Scientist: The target is a DUF493 domain-containing protein from Succinivibrionaceae: MTTIFEDNKQDKNQPGFKDLMQFPAVVDFRIIIDALEEDGLNKLKAEMNKLTNGQCMEVKGEPRVSSNGKYVSYTLPARVGSAELLKSVYKAVGALPFVKHIL

The starting nanobody, numbered sequentially along its chain, is: QVQLVESGGGLVQAGGSLRLSCAASESLSNILAMGWFRQAPGPEREFVATIDPRSGNTYYRNSVKGRFTISRDNAKNTVYLQMNNMKPEDTAVYYCAALAPSRRRPGELYDYWGQGTQVTVSS

Predicted starting complex, target first:
């Protein structure tokens, strides 16, 4: 059976993570937020620009609303220079109270 | 959790071709990077090829450039490695790997691995 590795500690001690992506990279982040969050997209862009030192780009494509209307999904490209920054973006954005998911 | 299932390995003569497949249990749009590693006898897995399933951008180990092609089929949630002009030094267990957000720890990225598939290139 396939062993699944889900620990950042193993990521540092095994080939794969850094070799699976070449940096710098433009990553199309898919971020799902509360549809009713006031000024939610601009709050999201501000956080992304803070994390990436101004390397957040304009939303790609049309926003997608969930079937129940509670959430909206944005594709938000940003340039990231390292695996460490990529992990930091996922962690910081995923911790925002109005963010449901970062994919 | 992302589950990865490889197929297509086997025995091939030098100069021949094989195509490996890796089916993911989730949409490729939820995956940041997906690719192939290989391990010959010895402790190290070596990188072979990677694709960003969202952009389609690819990277290859230098020794396989021009012989191997990584591609994706988003409708089937599958990544392929087309291996042409194969050489005995390509003999290895090939592993599919993916980088994706964890469901267990929101906001964290993990690498997921398949079981591996043996590829043997005879002289």
């Amino acid at each position: 059976m396939t062993t699944i590795f889900e620990d950042n500690k193993q990521d540092k001690n095994q080939p794969g993570f850094k070799d699976l992506m070449q940096f710098p990279a433009v990553v199309d982040f898919r971020i799902i937020i509360d549809a009713l969050e006031e000024d939610g997209l601009n709050k999201l862009k501000a956080e992304m620009n803070k994390l990436t030192n101004g390397q957040c780009m304009e939303v790609k494509g049309e926003p997608r609303v969930s079937s129940n209307g509670k959430y909206v999904s944005y594709t938000l490209p940003a340039r990231v220079g390292s695996a460490e920054l990529l992990k930091s973006v996922y962690k910081a954005v995923g911790a925002l109270p109005f963010v449901k998911h970062i994919l | 959790q992302v589950q990865l299932v490889e197929s297509g390995g086997g025995l091939v003569q030098a100069g021949g071709s094989l195509r490996l497949s890796c089916a993911a249990s989730e949409s490729l749009s939820n995956i940041l990077a997906m690719g192939w590693f290989r391990q010959a006898p010895g402790p190290e897995r070596e990188f072979v090829a990677t694709i960003d399933p969202r952009s389609g951008n690819t990277y290859y180990r230098n020794s396989v450039k021009g012989r191997f092609t990584i591609s994706r089929d988003n409708a089937k949630n599958t990544v392929y490695l087309q291996m042409n002009n194969m050489k005995p030094e390509d003999t290895a267990v090939y592993y599919c790997a993916a980088l994706a957000p964890s469901r267990r720890r929101p906001g964290e990225l993990y690498d997921y691995w398949g079981q591996g598939t043996q590829v043997t290139v005879s002289s």

Every structure and binding outcome here comes from computation rather than experiment.

What happens to binding if we go with R54V in the nanobody?

Colleague: It is predicted to get much weaker. In CDR2, R54 hydrogen-bonds to the backbone of target D28 and L103, whereas valine only grazes target R30, and the pose shifts. Valine presumably lacks the reach and donor groups this site needs, so we keep the starting design.

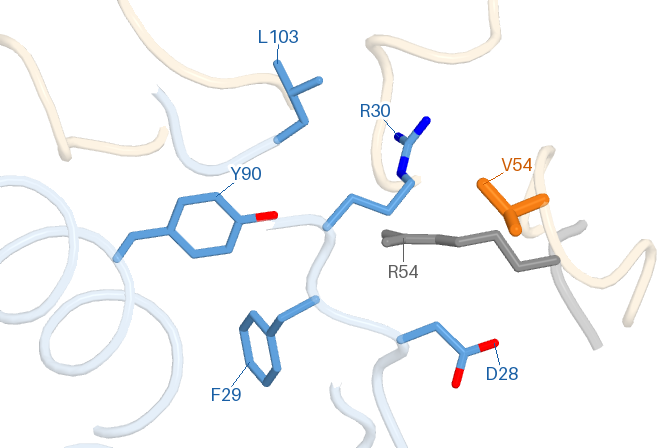
R54V near target D28, R30 and L103, with the old side chain gray, the new one orange and target residues blue. These views use one predicted model apiece and draw its polar contacts as dashes; some don't hold up in repeat predictions, and the text doesn't count them.

Scientist: Is binding preserved, improved, or reduced following G107D+Y112F?

Colleague: Reduced, in the prediction. CDR3 residue 107 keeps its backbone hydrogen bond with target K91, and aspartate adds packing against K91 and G94. Binder residue 112 makes no lasting contact either way. The contacts don't explain the decline, and neither swap stays.

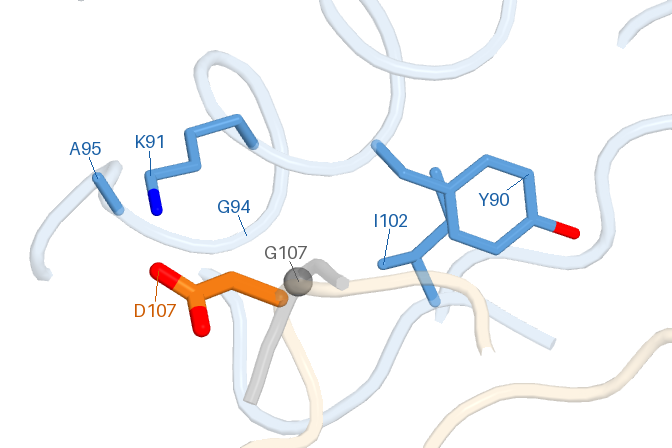
G107D beside target K91 and G94.

Scientist: Does N30L+G107S compromise recognition of the target?

Colleague: Yes, predicted recognition suffers badly. In CDR1, N30 trades its hydrogen bond to target R30 for leucine packing against target L103, while binder S107 retains the backbone bond. Losing the polar contact may be the cost, but this rejected candidate doesn't separate the swaps.

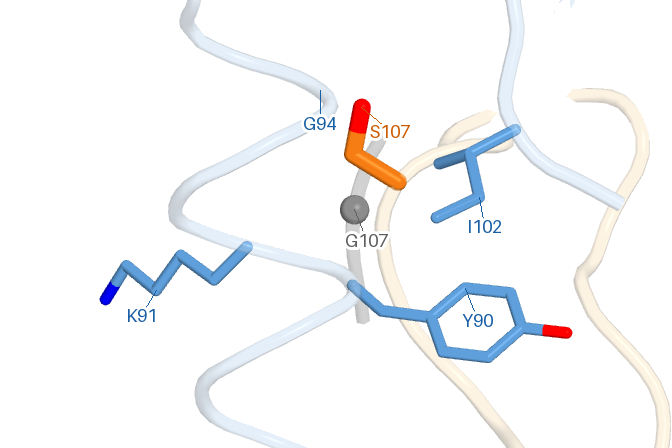
G107S beside target Y90, K91 and G94.

Scientist: Should D52L+D111L go into the affinity-maturation round?

Colleague: Yes; it is predicted to boost binding and becomes the current lead. In CDR2, D52 only brushes target V26, while L52 packs against M21. In CDR3, D111 has no stable partner, while L111 meets target G16 and L20, although binder A97 loses its L20 contact. Leucines plausibly suit this greasy patch better than carboxylates, which are costly to strip of water.

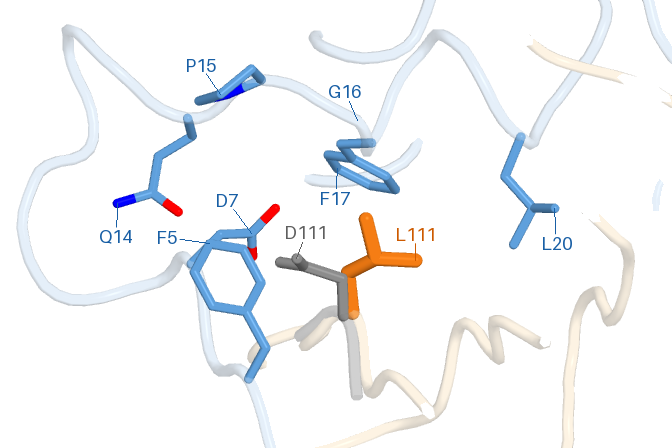
D111L near target P15, G16 and L20.

Scientist: Does the S29Y+S55N variant hold on more tightly?

Colleague: Seemingly not; its modelled grip stays similar. In CDR1, Y29 turns a glancing contact with target R30 into packing and a backbone hydrogen bond. In CDR2, S55 skims target D28 and K60, while N55 bonds to the V26 backbone. These additions bring no evident net gain, so the current lead stands.

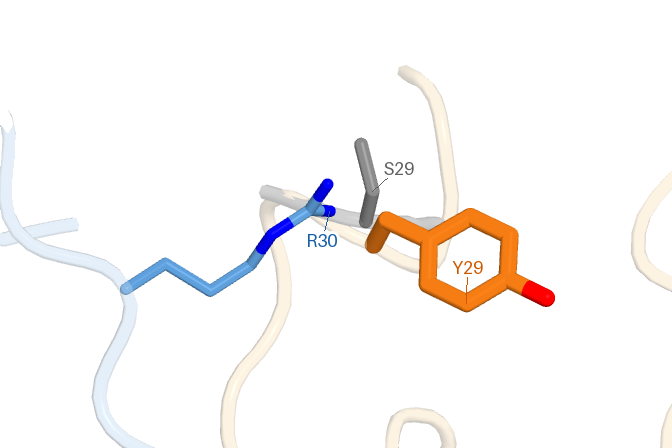
S29Y next to target R30.

Scientist: Is L32G+Y112S likely to gain or lose affinity?

Colleague: Likely to lose a great deal, so we drop it. CDR1's L32 rests against target V27, L86 and Y90, and CDR3's Y112 now touches target I4. Neither replacement holds a contact, and the pose moves. Lost hydrophobic packing is the probable cause, though each swap's share is unknown.

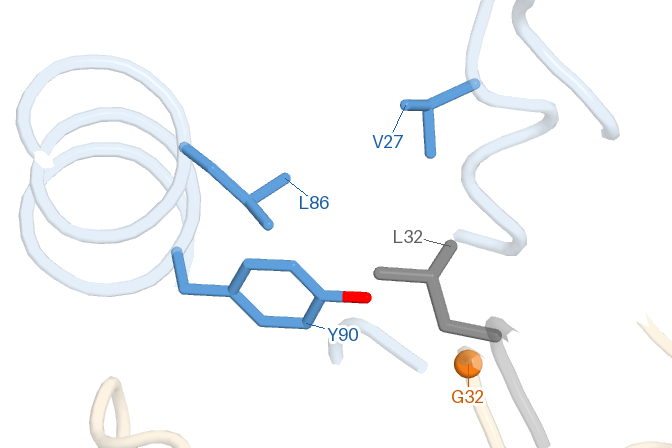
L32G facing target V27, L86 and Y90.

Scientist: What happens to binding with L32F+L52R?

Colleague: Predicted binding gets far weaker. Binder F32 keeps leucine's partners and adds target M21, while R52 still meets M21 and bonds to the target's V26 backbone. However, the pose shifts: framework F37 gains target G16, and binder R54 stops packing against D28. The extra bulk or charge may disturb the fit, so both leucines stay.

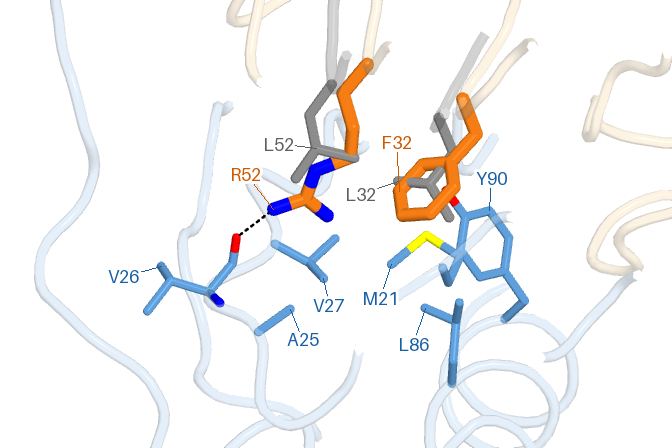
L32F+L52R among target M21, V26, V27, L86 and Y90.

Scientist: Following A98S+L99I, is binding preserved, improved, or reduced?

Colleague: Preserved, as modelled. In CDR3, residue 98 hardly reaches target L20 in either form. I99 keeps leucine's contacts with target F17 and M21 and adds L20, while framework Q115 picks up target M1. A similarly sized aliphatic side chain seems tolerated, but the current lead is unchanged.

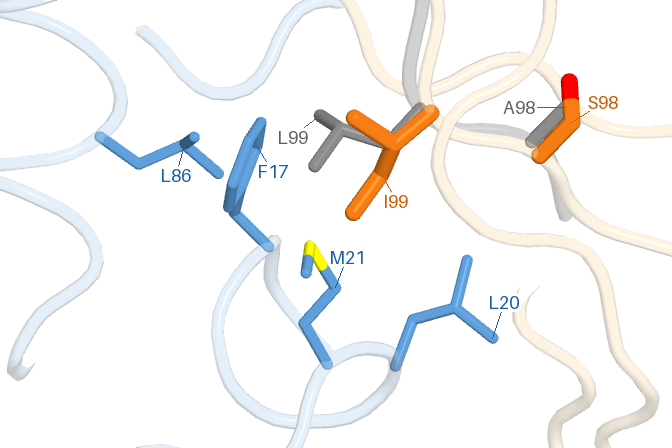
A98S+L99I near target F17, L20 and M21.

Scientist: Does N30S+L99Y compromise recognition?

Colleague: Yes, recognition is expected to weaken, so neither swap stays. Binder S30 loses asparagine's faint contact with target L103, and Y99 meets target F17 and M21 just as leucine does. A larger, more polar ring might fit less well, but the contacts leave the cause unclear.

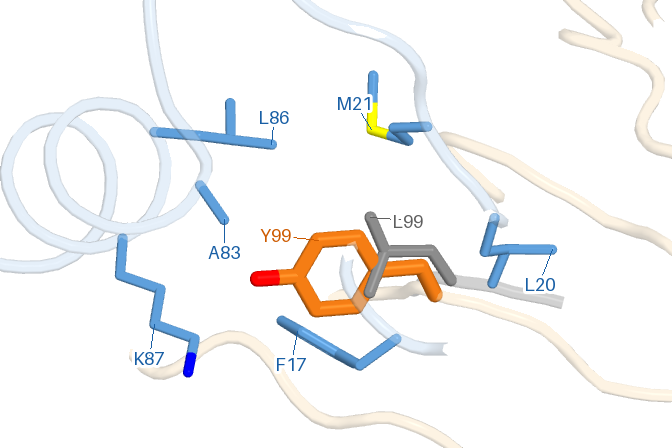
L99Y beside target F17 and M21.

Scientist: Should Y110W go into affinity maturation?

Colleague: Optional; predicted binding seems unaffected, and we leave it out. CDR3's Y110 lies against target E6, whereas tryptophan only skims F5 and E6. That suggests the tyrosine's packing contributes little.

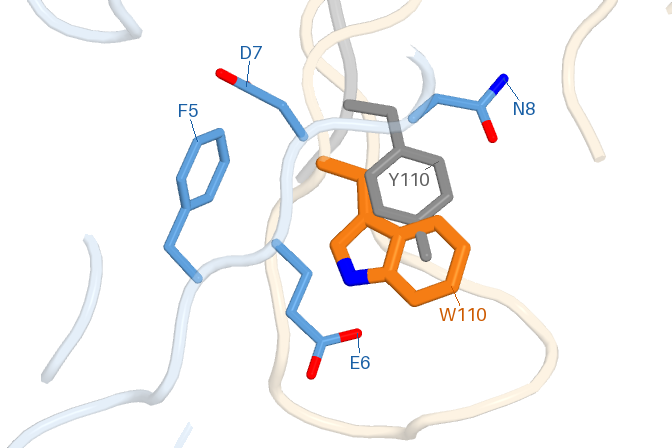
Y110W near target F5 and E6.

Scientist: Does L32W+T50S hold the target more tightly?

Colleague: Seemingly not; its computed grip loosens. Binder W32 adds target F29 and L103 to leucine's partners and hydrogen-bonds to the L103 backbone. In CDR2, S50 preserves threonine's packing and backbone bond with target L20, which framework F47 now touches too. But binder P101 loses L103, and G107 loses its bond with target K91. Tryptophan may gain contacts at CDR3's expense, and we keep the current lead.

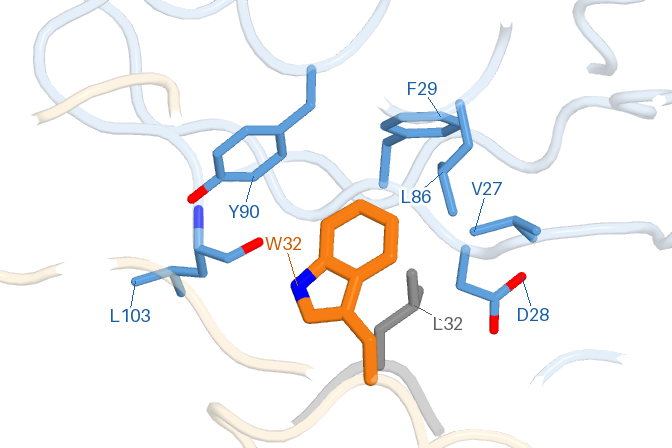
L32W among target V27, F29, L86, Y90 and L103.

Scientist: Assess whether M34P+L52V is likely to gain or lose affinity.

Colleague: Likely to lose it, so we pass. CDR1 residue 34 grazes target L20 either way, while V52 gives up leucine's contact with target M21. The pose shifts, and binder R54 exchanges its bonds to the target backbone for V26 packing and a D28 salt bridge, close to the like-charged K60. Valine's shorter reach or proline's backbone constraint could be responsible.

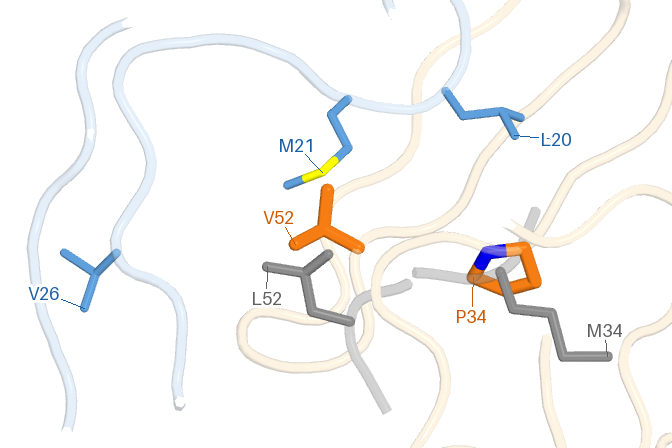
M34P+L52V near target L20, M21 and V26.

Scientist: What happens if we go with R54Y+L99F?

Colleague: Binding is predicted to fall sharply. Binder Y54 still packs against target D28 and R30 but loses arginine's bonds to the D28 and L103 backbone. F99 keeps target F17 and trades M21 for L20, while binder L32 loses target L86. We discard both swaps. Together with R54V, this suggests arginine's bonds matter, though F99 may share the blame.

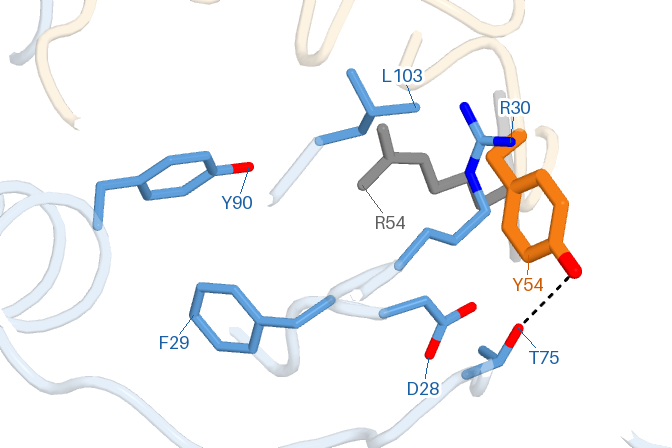
R54Y beside target D28, R30 and L103.

Scientist: Is binding preserved, improved, or reduced with Y110K?

Colleague: Improved, by prediction, making this the current lead. Lysine gives up tyrosine's packing against target E6 and merely brushes Q14, while the pose adjusts and framework F37 gains target G16. A positive charge may suit the nearby acidic target residues E6 and D7, but lysine's direct contacts here don't explain the gain.

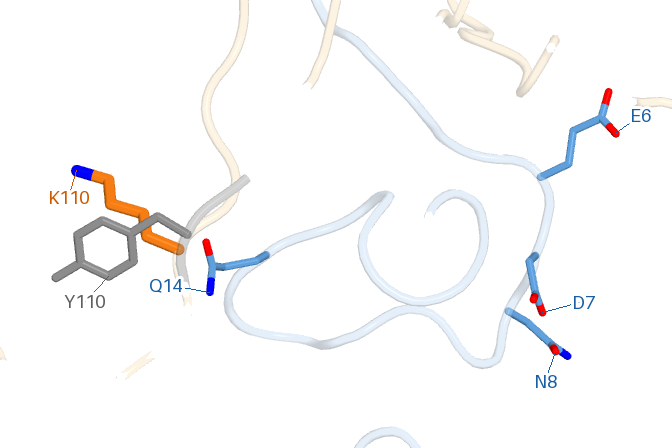
Y110K near target E6, D7 and Q14.

Scientist: Does A33L+G107R compromise recognition?

Colleague: No, modelled recognition improves, and both swaps join the current lead. CDR1's L33 meets target L20 and M21 as alanine does, perhaps filling the space better. Binder R107 replaces glycine's bond to target K91 with one to the G94 backbone and lies against G94 and A95. In the shifted pose, binder N30 gains target L103, and F37 and L111 gain target P15. Meanwhile F37 loses target G16 and D19, and L99 loses target M21. Either swap could supply the benefit.

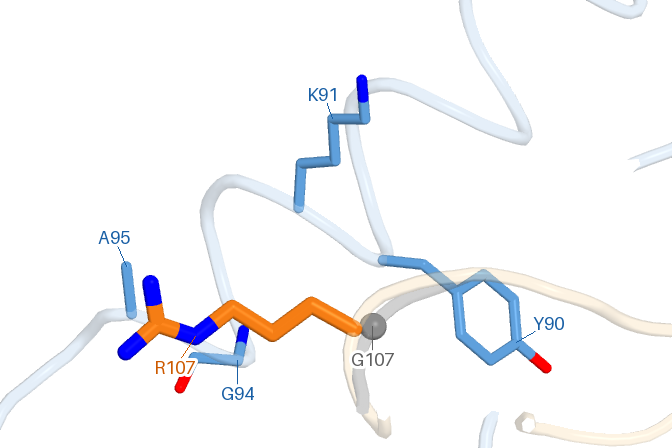
G107R beside target K91, G94 and A95.

Scientist: Should L33Y+E108P go into affinity maturation?

Colleague: No; it is predicted to undermine binding severely. Binder Y33 keeps target L20 and M21 and bonds to the Q22 backbone, while CDR3's P108 loses glutamate's light contacts with target I4 and K91. The pose moves, and despite gains elsewhere, binder N30, T50 and L52 lose their packing against target L103, L20 and M21, respectively. The ring may be too bulky, or proline may distort the loop.

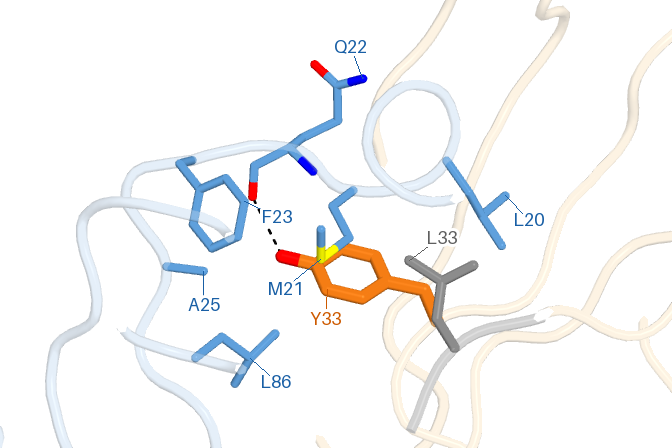
L33Y near target L20, M21 and Q22.

Scientist: Does the R107N variant hold on more tightly?

Colleague: Seemingly not; its predicted grip stays similar, so arginine remains. Asparagine keeps the packing and backbone bond with target G94 but loses A95, while binder S29 gains target R30. A positive charge therefore looks dispensable here.

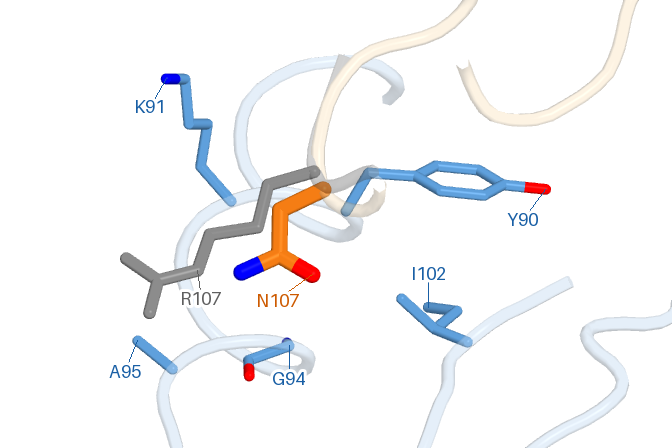
R107N beside target G94 and A95.

Scientist: Is L111G likely to gain or lose affinity?

Colleague: Likely to lose affinity, so leucine stays. Binder L111 rests against target P15, whereas glycine only grazes I4. New packing of binder R54 against target R30, and P101 against target Y90, apparently doesn't compensate. Leucine probably helps by covering nonpolar surface or steadying CDR3.

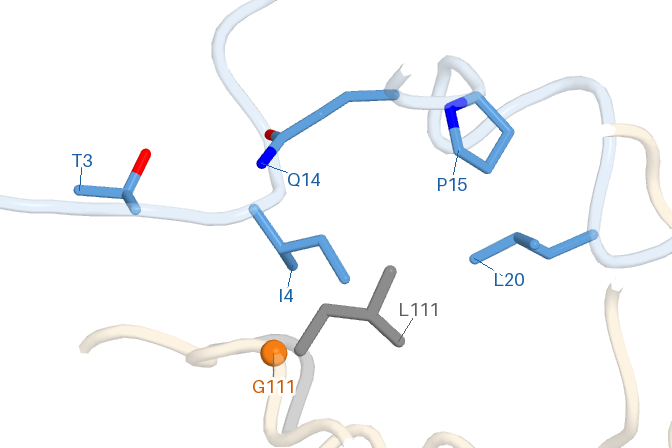
L111G near target I4 and P15.

Scientist: Which candidate comes out best overall?

Colleague: The one carrying A33L+D52L+G107R+Y110K+D111L, predicted to bind far better than the start, with a confidently modelled interface: QVQLVESGGGLVQAGGSLRLSCAASESLSNILLMGWFRQAPGPEREFVATILPRSGNTYYRNSVKGRFTISRDNAKNTVYLQMNNMKPEDTAVYYCAALAPSRRRPRELKLYWGQGTQVTVSS

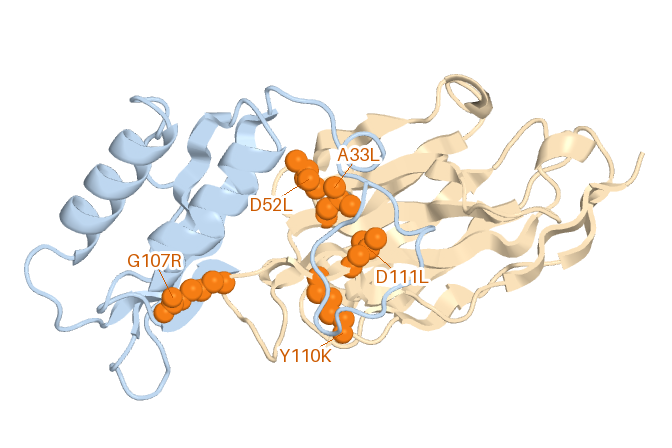
The whole final complex, with the target pale blue, the binder pale orange and side chains that differ from the start as orange spheres.

Scientist: What does this target want from a binder?

Colleague: The predictions favor hydrophobic coverage of the target loop from P15 to M21. Binder leucines 33, 52, 99 and 111 supply it alongside F37, Y59 and W113, with T50 bonding to the target's L20 backbone. Binder L32 covers helix residues L86 and Y90 of the target.

They also favor well-placed polar groups: R54 reaching the backbone of target D28 and L103, arginine or asparagine at 107 bonding to target G94, and K110, which forms a salt bridge with target E6 in the final model.

They argue against replacing R54 or stripping L111 to glycine. Aromatics at binder positions 32, 33 and 99, glycine at 32, and prolines at 34 and 108 also look unfavorable, though those appear only in paired swaps. Above all, they favor side chains that fit without displacing their neighbors, since extra contacts alone often bring no predicted gain.